The target is a bacterial response regulatory domain-containing protein.

Target sequence: MAASTKKILLVEDDRFLRRACEASLRQRGFTVVPAMDGEEGLRLARSETPDLILLDLLMPRLPGIEVLRALKADGATKNIPVLVLSNSSREQDVAEVMELGAVDYWVKANLSLKELSERVVRLLGG

Starting nanobody, numbered sequentially along the chain: QVQLQESGGGLVQAGGSLRLSCAASEHLHSGSILGWFRQAPGKEREFVAAIFPSDGSTYYADSVKGRFTISRDNAKRTQYLQMSSLKPEDTAVYYCAAFGFRTSDGSPTSSTYWGQGTQVTVSS

Predicted complex (target, then binder):
Amino acid sequence: MAASTKKILLVEDDRFLRRACEASLRQRGFTVVPAMDGEEGLRLARSETPDLILLDLLMPRLPGIEVLRALKADGATKNIPVLVLSNSSREQDVAEVMELGAVDYWVKANLSLKELSERVVRLLGG
Amino acid sequence: QVQLQESGGGLVQAGGSLRLSCAASEHLHSGSILGWFRQAPGKEREFVAAIFPSDGSTYYADSVKGRFTISRDNAKRTQYLQMSSLKPEDTAVYYCAAFGFRTSDGSPTSSTYWGQGTQVTVSS
Repeated sequence: MAASTKKILLVEDDRFLRRACEASLRQRGFTVVPAMDGEEGLRLARSETPDLILLDLLMPRLPGIEVLRALKADGATKNIPVLVLSNSSREQDVAEVMELGAVDYWVKANLSLKELSERVVRLLGG
Repeated sequence: QVQLQESGGGLVQAGGSLRLSCAASEHLHSGSILGWFRQAPGKEREFVAAIFPSDGSTYYADSVKGRFTISRDNAKRTQYLQMSSLKPEDTAVYYCAAFGFRTSDGSPTSSTYWGQGTQVTVSS
């Protein structure tokens, strides 16, 4: 059985960051489902049943914090682990996200896709 | 405000090589991501390659993997796209890009900066 074939929903509105993350994760052997905004992210979380959601908090129209809240309120998606990407390093912003049920919080300015991919592997038991 | 300027485009025969350059108006934050996209007539801009200066890792679209190499020279604030084994399908305007982090008043922000584009035409 190919236990390493895991599906990641990537919710990120910046095309460059989204495609770069996608390429990195696919290079590590993950199946990646991209979503360009929060509404698409919510729909795909239900329809694709991903093993992990990478969620950017800074998105137009539907803020990522509201996407996180919706994911954790919905019985179909509440148990999917969510790793958050954000511009903010403020402790209260991190605390709010973790209280809502995220499993990890990454500041984009400190982002290494190699390290992120390694963290994703650890989160998925890989 | 970061400004990006591409150069090195032109007409080249199929099977040939070409090196694109992209100069930045100022040094980029160490957490920046550098890359290239391209856009053929009537099509959407598509990802070509990215390099992460923080760890040196590189990533490529499947359509160019093995033929294109992205690199950078931080001292010259320049990134490069070395293109080899060019095909007519590689004909496009090539845009360099940088995803940069900055702190604004009270909140950090990030955005992608795009160059003006340079034309690459591959004839058969």

Nothing here is measured in a lab: the structures are computed, and every effect is judged from the predicted interface.

Q: What happens when the binder's serine 32, in CDR1, changes to lysine?

A: The result is a large predicted loss. Ser32 has no steady contact with the target, and with Lys32 the binder cannot be placed reliably, so the contacts offer no explanation. The starting design remains the current lead.

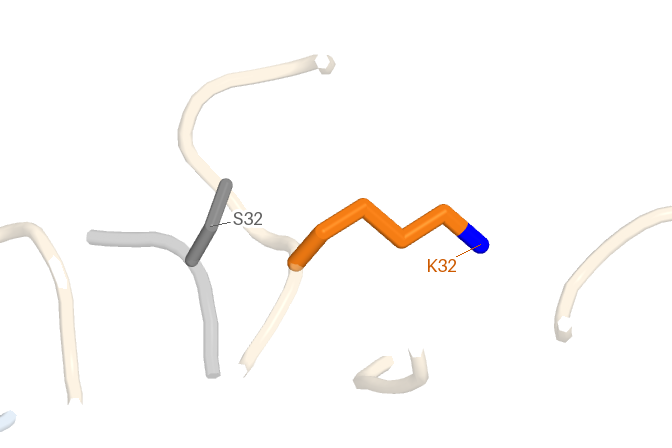
Serine 32 to lysine, with the old side chain gray and the new one orange; target residues, blue in the close-ups, are too distant to be drawn here. Only one of the repeated predictions is pictured each time, with dashes for its possible hydrogen bonds; the text follows the consensus of the predictions, so the two can differ.

Q: How does proline 108 to serine, in CDR3, fare?

A: It is predicted to be neutral and is not kept. Pro108 rests against the target's Asn87, while Ser108 hydrogen bonds to that residue, including backbone to backbone. One way of holding this target loop seems about as good as the other.

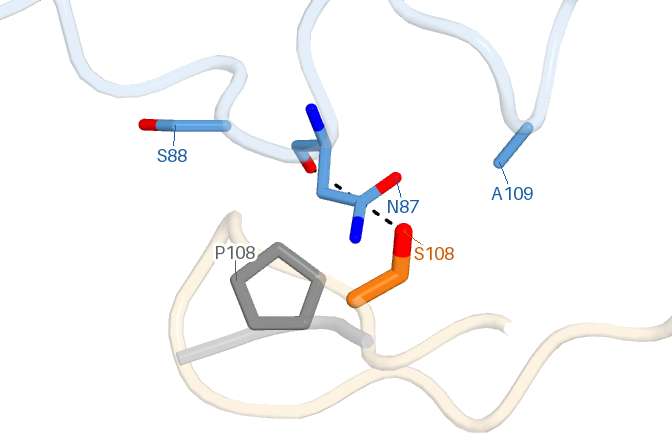
Proline 108 to serine, beside the target's Asn87, Ser88 and Ala109.

Q: What about tyrosine 59 to arginine, in CDR2?

A: Predicted affinity falls sharply, and the edit is dropped. Tyr59 lies along a target helix, against Ala23, Ser24 and Gln27. The arginine variant has no dependable pose, but a flexible, charged side chain is plausibly a poor substitute for a flat ring on this uncharged patch.

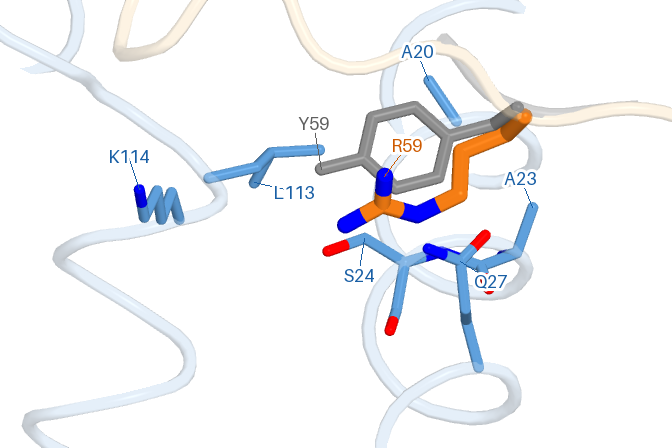
Tyrosine 59 to arginine, laid onto the earlier pose near the target's Ala23, Ser24 and Gln27.

Q: What does phenylalanine 99 to alanine do in CDR3?

A: The variant is predicted to bind more weakly, so the current lead stands. Phe99 covers the target's Asp14, Phe16 and Leu17, whereas Ala99 reaches only Phe16. The binder's Ser54 gains a hydrogen bond to the backbone of the target's Leu111, which apparently cannot make up for the lost hydrophobic cover.

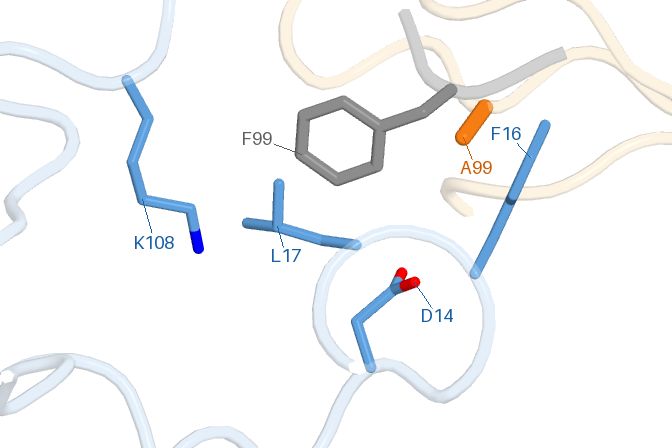
Phenylalanine 99 to alanine, with the target's Asp14, Phe16, Leu17 and Lys108.

Q: What if phenylalanine 99 to asparagine comes together with leucine 34 to isoleucine, in CDR1?

A: The pair comes out far behind in the prediction and is discarded. Binder residue 34 only grazes the target's Phe16 in either form. Asn99 still touches Phe16 and hydrogen bonds to the target's Asp14, but leaves Leu17, while the binder's Tyr59 loses the target's Gln27. Removing the ring may well matter, though this step cannot separate the two edits.

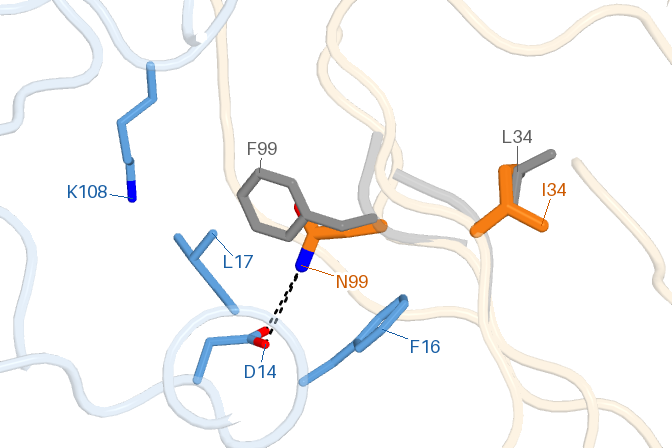
Phenylalanine 99 to asparagine and leucine 34 to isoleucine, with the target's Asp14, Phe16, Leu17 and Lys108.

Q: How does the binder respond to glycine 35 to proline, in CDR1?

A: This edit is predicted to be strongly deleterious and is left behind. Gly35 just brushes the target's Phe16, and the proline variant yields no trustworthy complex. Proline adds bulk, restricts the backbone and removes a hydrogen bond donor, any of which could disturb the surface that receives Phe16.

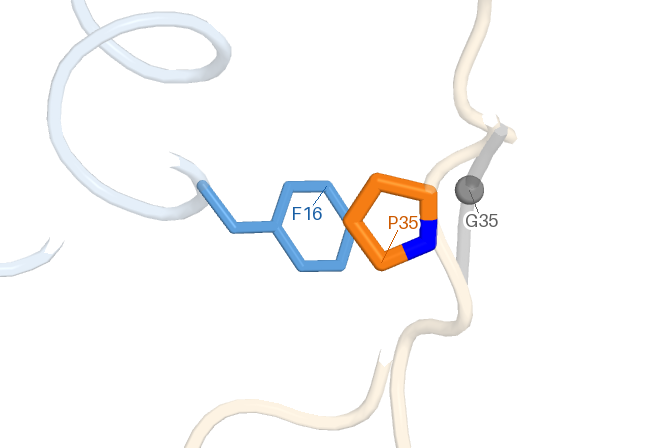
Glycine 35 to proline, laid onto the earlier pose beside the target's Phe16.

Q: What comes of threonine 58 to tyrosine in CDR2, plus phenylalanine 101 to isoleucine in CDR3?

A: Together they give a predicted loss, and neither is kept. Thr58 lightly touches the target's Gln27, while Tyr58 finds no lasting partner. Phe101 sits against the target's Asn87 and Ala109, and Ile101 shifts to Lys108 and Ala109. The binder's Arg45 also loses a backbone hydrogen bond with the target's Arg15, and their positive charges now lie close. The cost cannot be pinned on either edit alone.

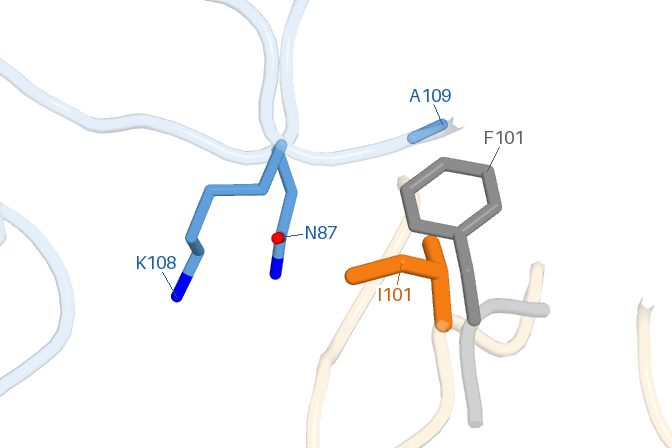
Phenylalanine 101 to isoleucine, with the target's Asn87, Lys108 and Ala109.

Q: And phenylalanine 99 to tyrosine?

A: Predicted affinity rises, and this variant becomes the current lead. Tyr99 preserves the ring's contacts with the target's Asp14, Phe16 and Leu17 and adds a hydrogen bond to Lys108. The binder's Phe47 also picks up the target's Ala20. The likely benefit is that tyrosine's hydroxyl supplies a polar contact without sacrificing any aromatic packing.

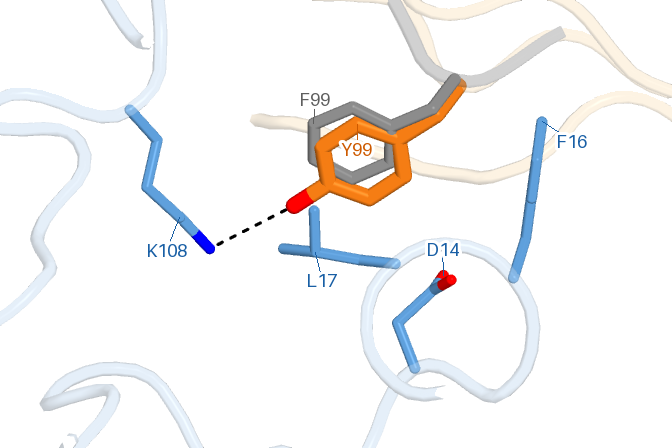
Phenylalanine 99 to tyrosine, with the target's Asp14, Phe16, Leu17 and Lys108.

Q: What is the effect of phenylalanine 52 to leucine, in CDR2?

A: It comes out behind in the prediction, so Phe52 stays. In the current lead, that ring leans on the target's Leu111 and Leu113, while Leu52 meets Ser112 and Leu113. Contact with the target's Ala20 passes from the binder's Phe47 to its Ile33. The smaller side chain may cover this spot less well, and it has no polar group to offer in exchange.

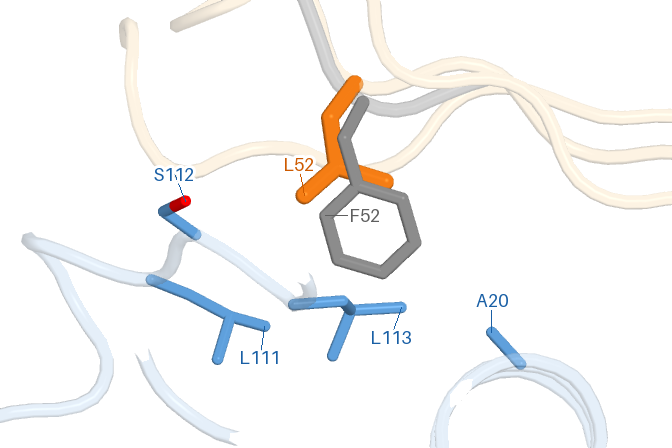
Phenylalanine 52 to leucine, with the target's Ala20, Leu111, Ser112 and Leu113.

Q: Where does tyrosine 99 to glycine take the design?

A: It is predicted to bind much more weakly, and Tyr99 is retained. No reliable pose emerges, but glycine has no side chain to cover the target's Asp14, Phe16 and Leu17 or to reach Lys108. It may also loosen CDR3.

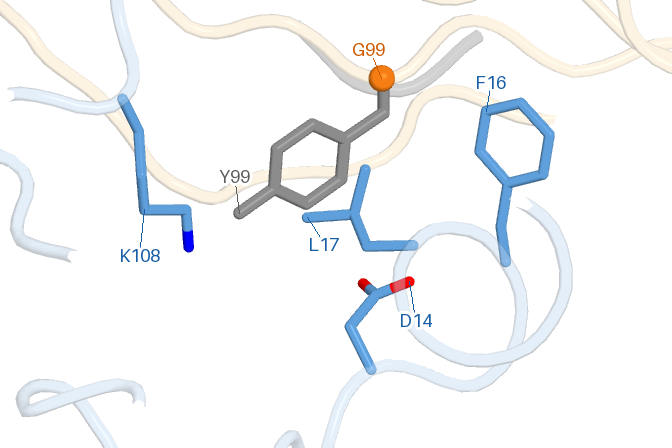
Tyrosine 99 to glycine, with the target's Asp14, Phe16, Leu17 and Lys108.

Q: What happens when phenylalanine 52 to glutamate is paired with proline 108 to serine?

A: There is a predicted gain, and both edits enter the current lead. Where Phe52 touched the target's Leu111 and Leu113, Glu52 lies against Ser112 and Leu113 and hydrogen bonds to the backbone of Leu113 and Lys114. Those residues begin a helix, where exposed backbone NH groups suit a carboxylate. Ser108 gives up the proline's contact with the target's Asn87 and makes no steady replacement.

Elsewhere, the binder's Tyr59 gains a hydrogen bond to the target's Lys114 backbone, and its Ile33 and Trp114 meet the target's Leu113 and Phe16, respectively. The binder's Asp55 loses its hydrogen bond to the target's Ser112, and its Phe101 leaves the target's Lys108. Since Ser108 alone is neutral in the starting design, Glu52 is the likelier source of the gain, though it is never tested by itself.

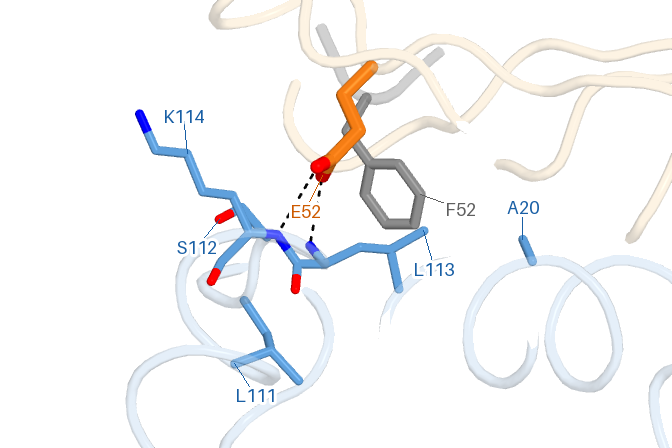
Phenylalanine 52 to glutamate, with the target's Leu111, Ser112, Leu113 and Lys114.

Q: How does isoleucine 33 to leucine, in CDR1, turn out?

A: The variant is predicted to bind more tightly and takes over as the current lead. Ile33 touches the target's Phe16 and Leu113, and Leu33 keeps both while adding Leu17. The two side chains are the same size, so moving the branch farther from the backbone probably gives a closer fit to this hydrophobic patch.

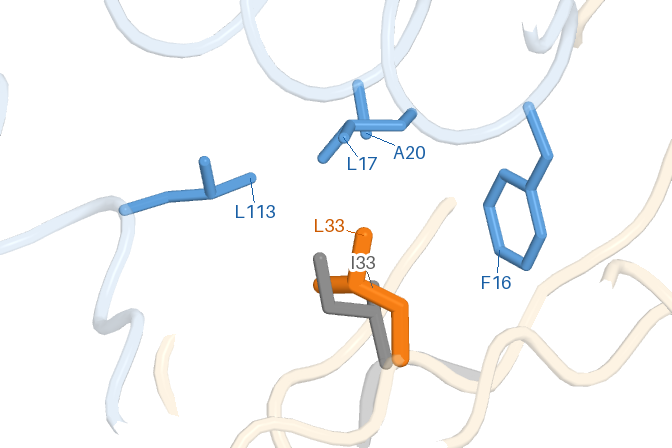
Isoleucine 33 to leucine, with the target's Phe16, Leu17, Ala20 and Leu113.

Q: What about glycine 106 to tyrosine, in CDR3?

A: Predicted affinity is essentially unchanged, and the edit is not carried forward. Gly106 has no stable target contact, while Tyr106 rests on the target's Ala109. The new contact may be too peripheral to matter, or offset by the loss of glycine's backbone freedom.

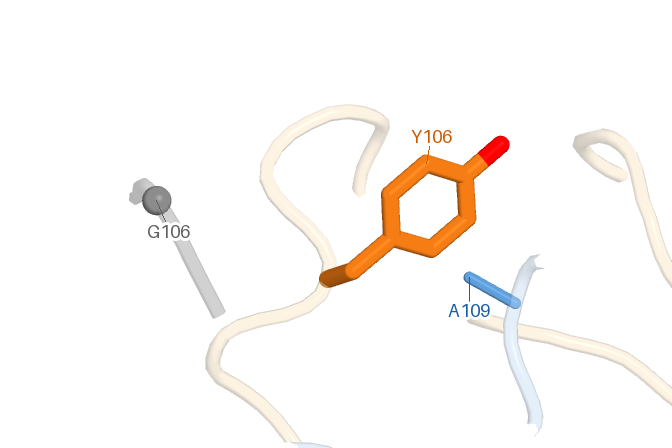
Glycine 106 to tyrosine, with the old binder laid onto the new pose beside the target's Ala109.

Q: What does serine 32 to lysine do alongside threonine 103 to arginine, in CDR3?

A: The pair comes out about level in the prediction, leaving the current lead in place. Neither original residue holds the target steadily. Lys32 now skims the target's Leu111, and Arg103 stays unengaged. The contacts do not explain the contrast with the first step, and either the intervening edits or Arg103 could be making the lysine tolerable.

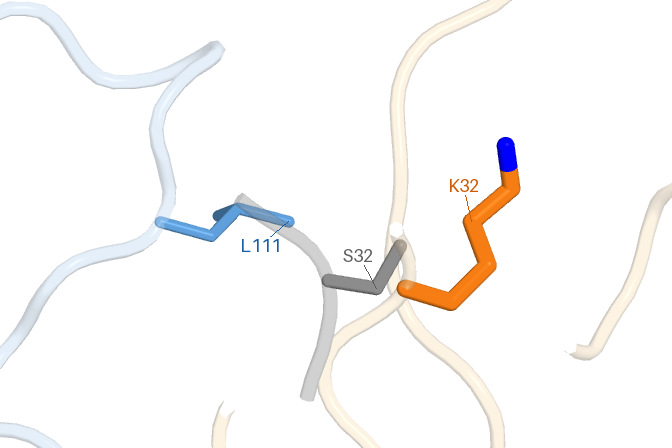
Serine 32 to lysine, near the target's Leu111.

Q: How do glycine 31 to glutamine, in CDR1, and tyrosine 99 to serine fare together?

A: They bring a large predicted loss, and both are dropped. Gly31 lightly touches the target's Lys108, Ala109 and Leu111, whereas Gln31 has no consistent contact. Ser99 still meets the target's Phe16 and Leu17 but loses Asp14 and the hydrogen bond to Lys108. The binder's Phe101 also replaces its Leu33 against Leu17. The result fits the other steps that remove the ring at 99, although Gln31 may contribute.

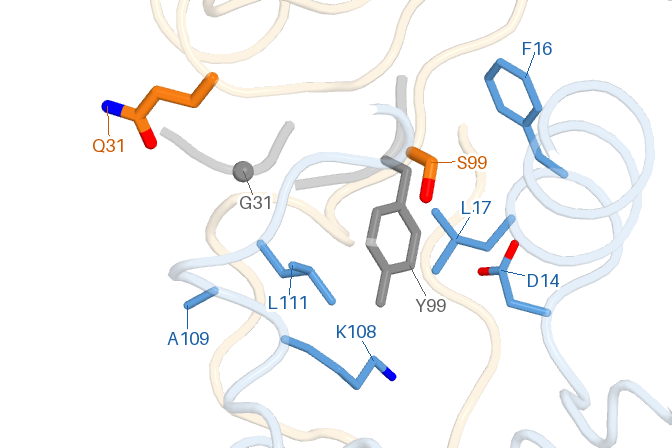
Tyrosine 99 to serine and glycine 31 to glutamine, with the target's Asp14, Phe16, Leu17, Lys108, Ala109 and Leu111.

The best design overall carries isoleucine 33 to leucine, phenylalanine 52 to glutamate, phenylalanine 99 to tyrosine and proline 108 to serine. It is predicted to bind far more tightly than the starting nanobody, with a confidently modelled interface.

Final sequence: QVQLQESGGGLVQAGGSLRLSCAASEHLHSGSLLGWFRQAPGKEREFVAAIEPSDGSTYYADSVKGRFTISRDNAKRTQYLQMSSLKPEDTAVYYCAAYGFRTSDGSSTSSTYWGQGTQVTVSS

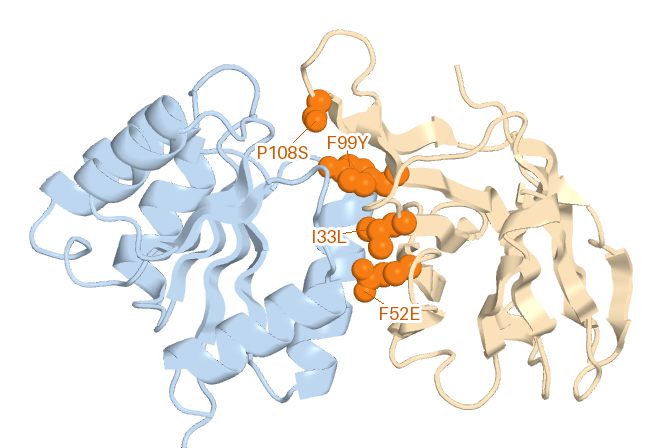
The whole final complex, with the target pale blue, the binder pale orange and the side chains that differ from the start as orange spheres.

The predictions favor a binder that surrounds the target's Phe16 and Leu17 with well-fitted hydrophobic side chains and adds hydrogen bonds at the edges. Binder position 99 does best with an aromatic ring, preferably a tyrosine that reaches the target's Lys108, and position 33 prefers leucine to isoleucine. At 52, glutamate appears to suit the backbone of the target's Leu113 and Lys114, while tyrosine at 59 covers the target's Ala23 and Ser24.

The binder's Phe37, Ala50, Ala97 and Thr112 also enclose Phe16, its Phe47 lies along the same helix, and its Ser110 and Thr112 hydrogen bond to the target's Asn87 and Asp14, though none of these positions is varied. The predictions argue against small side chains at binder position 99, leucine at 52, arginine at 59 and proline at 35. Lysine at 32 is a risk that depends on context, and the edits tried alone at 106 and 108 make little predicted difference.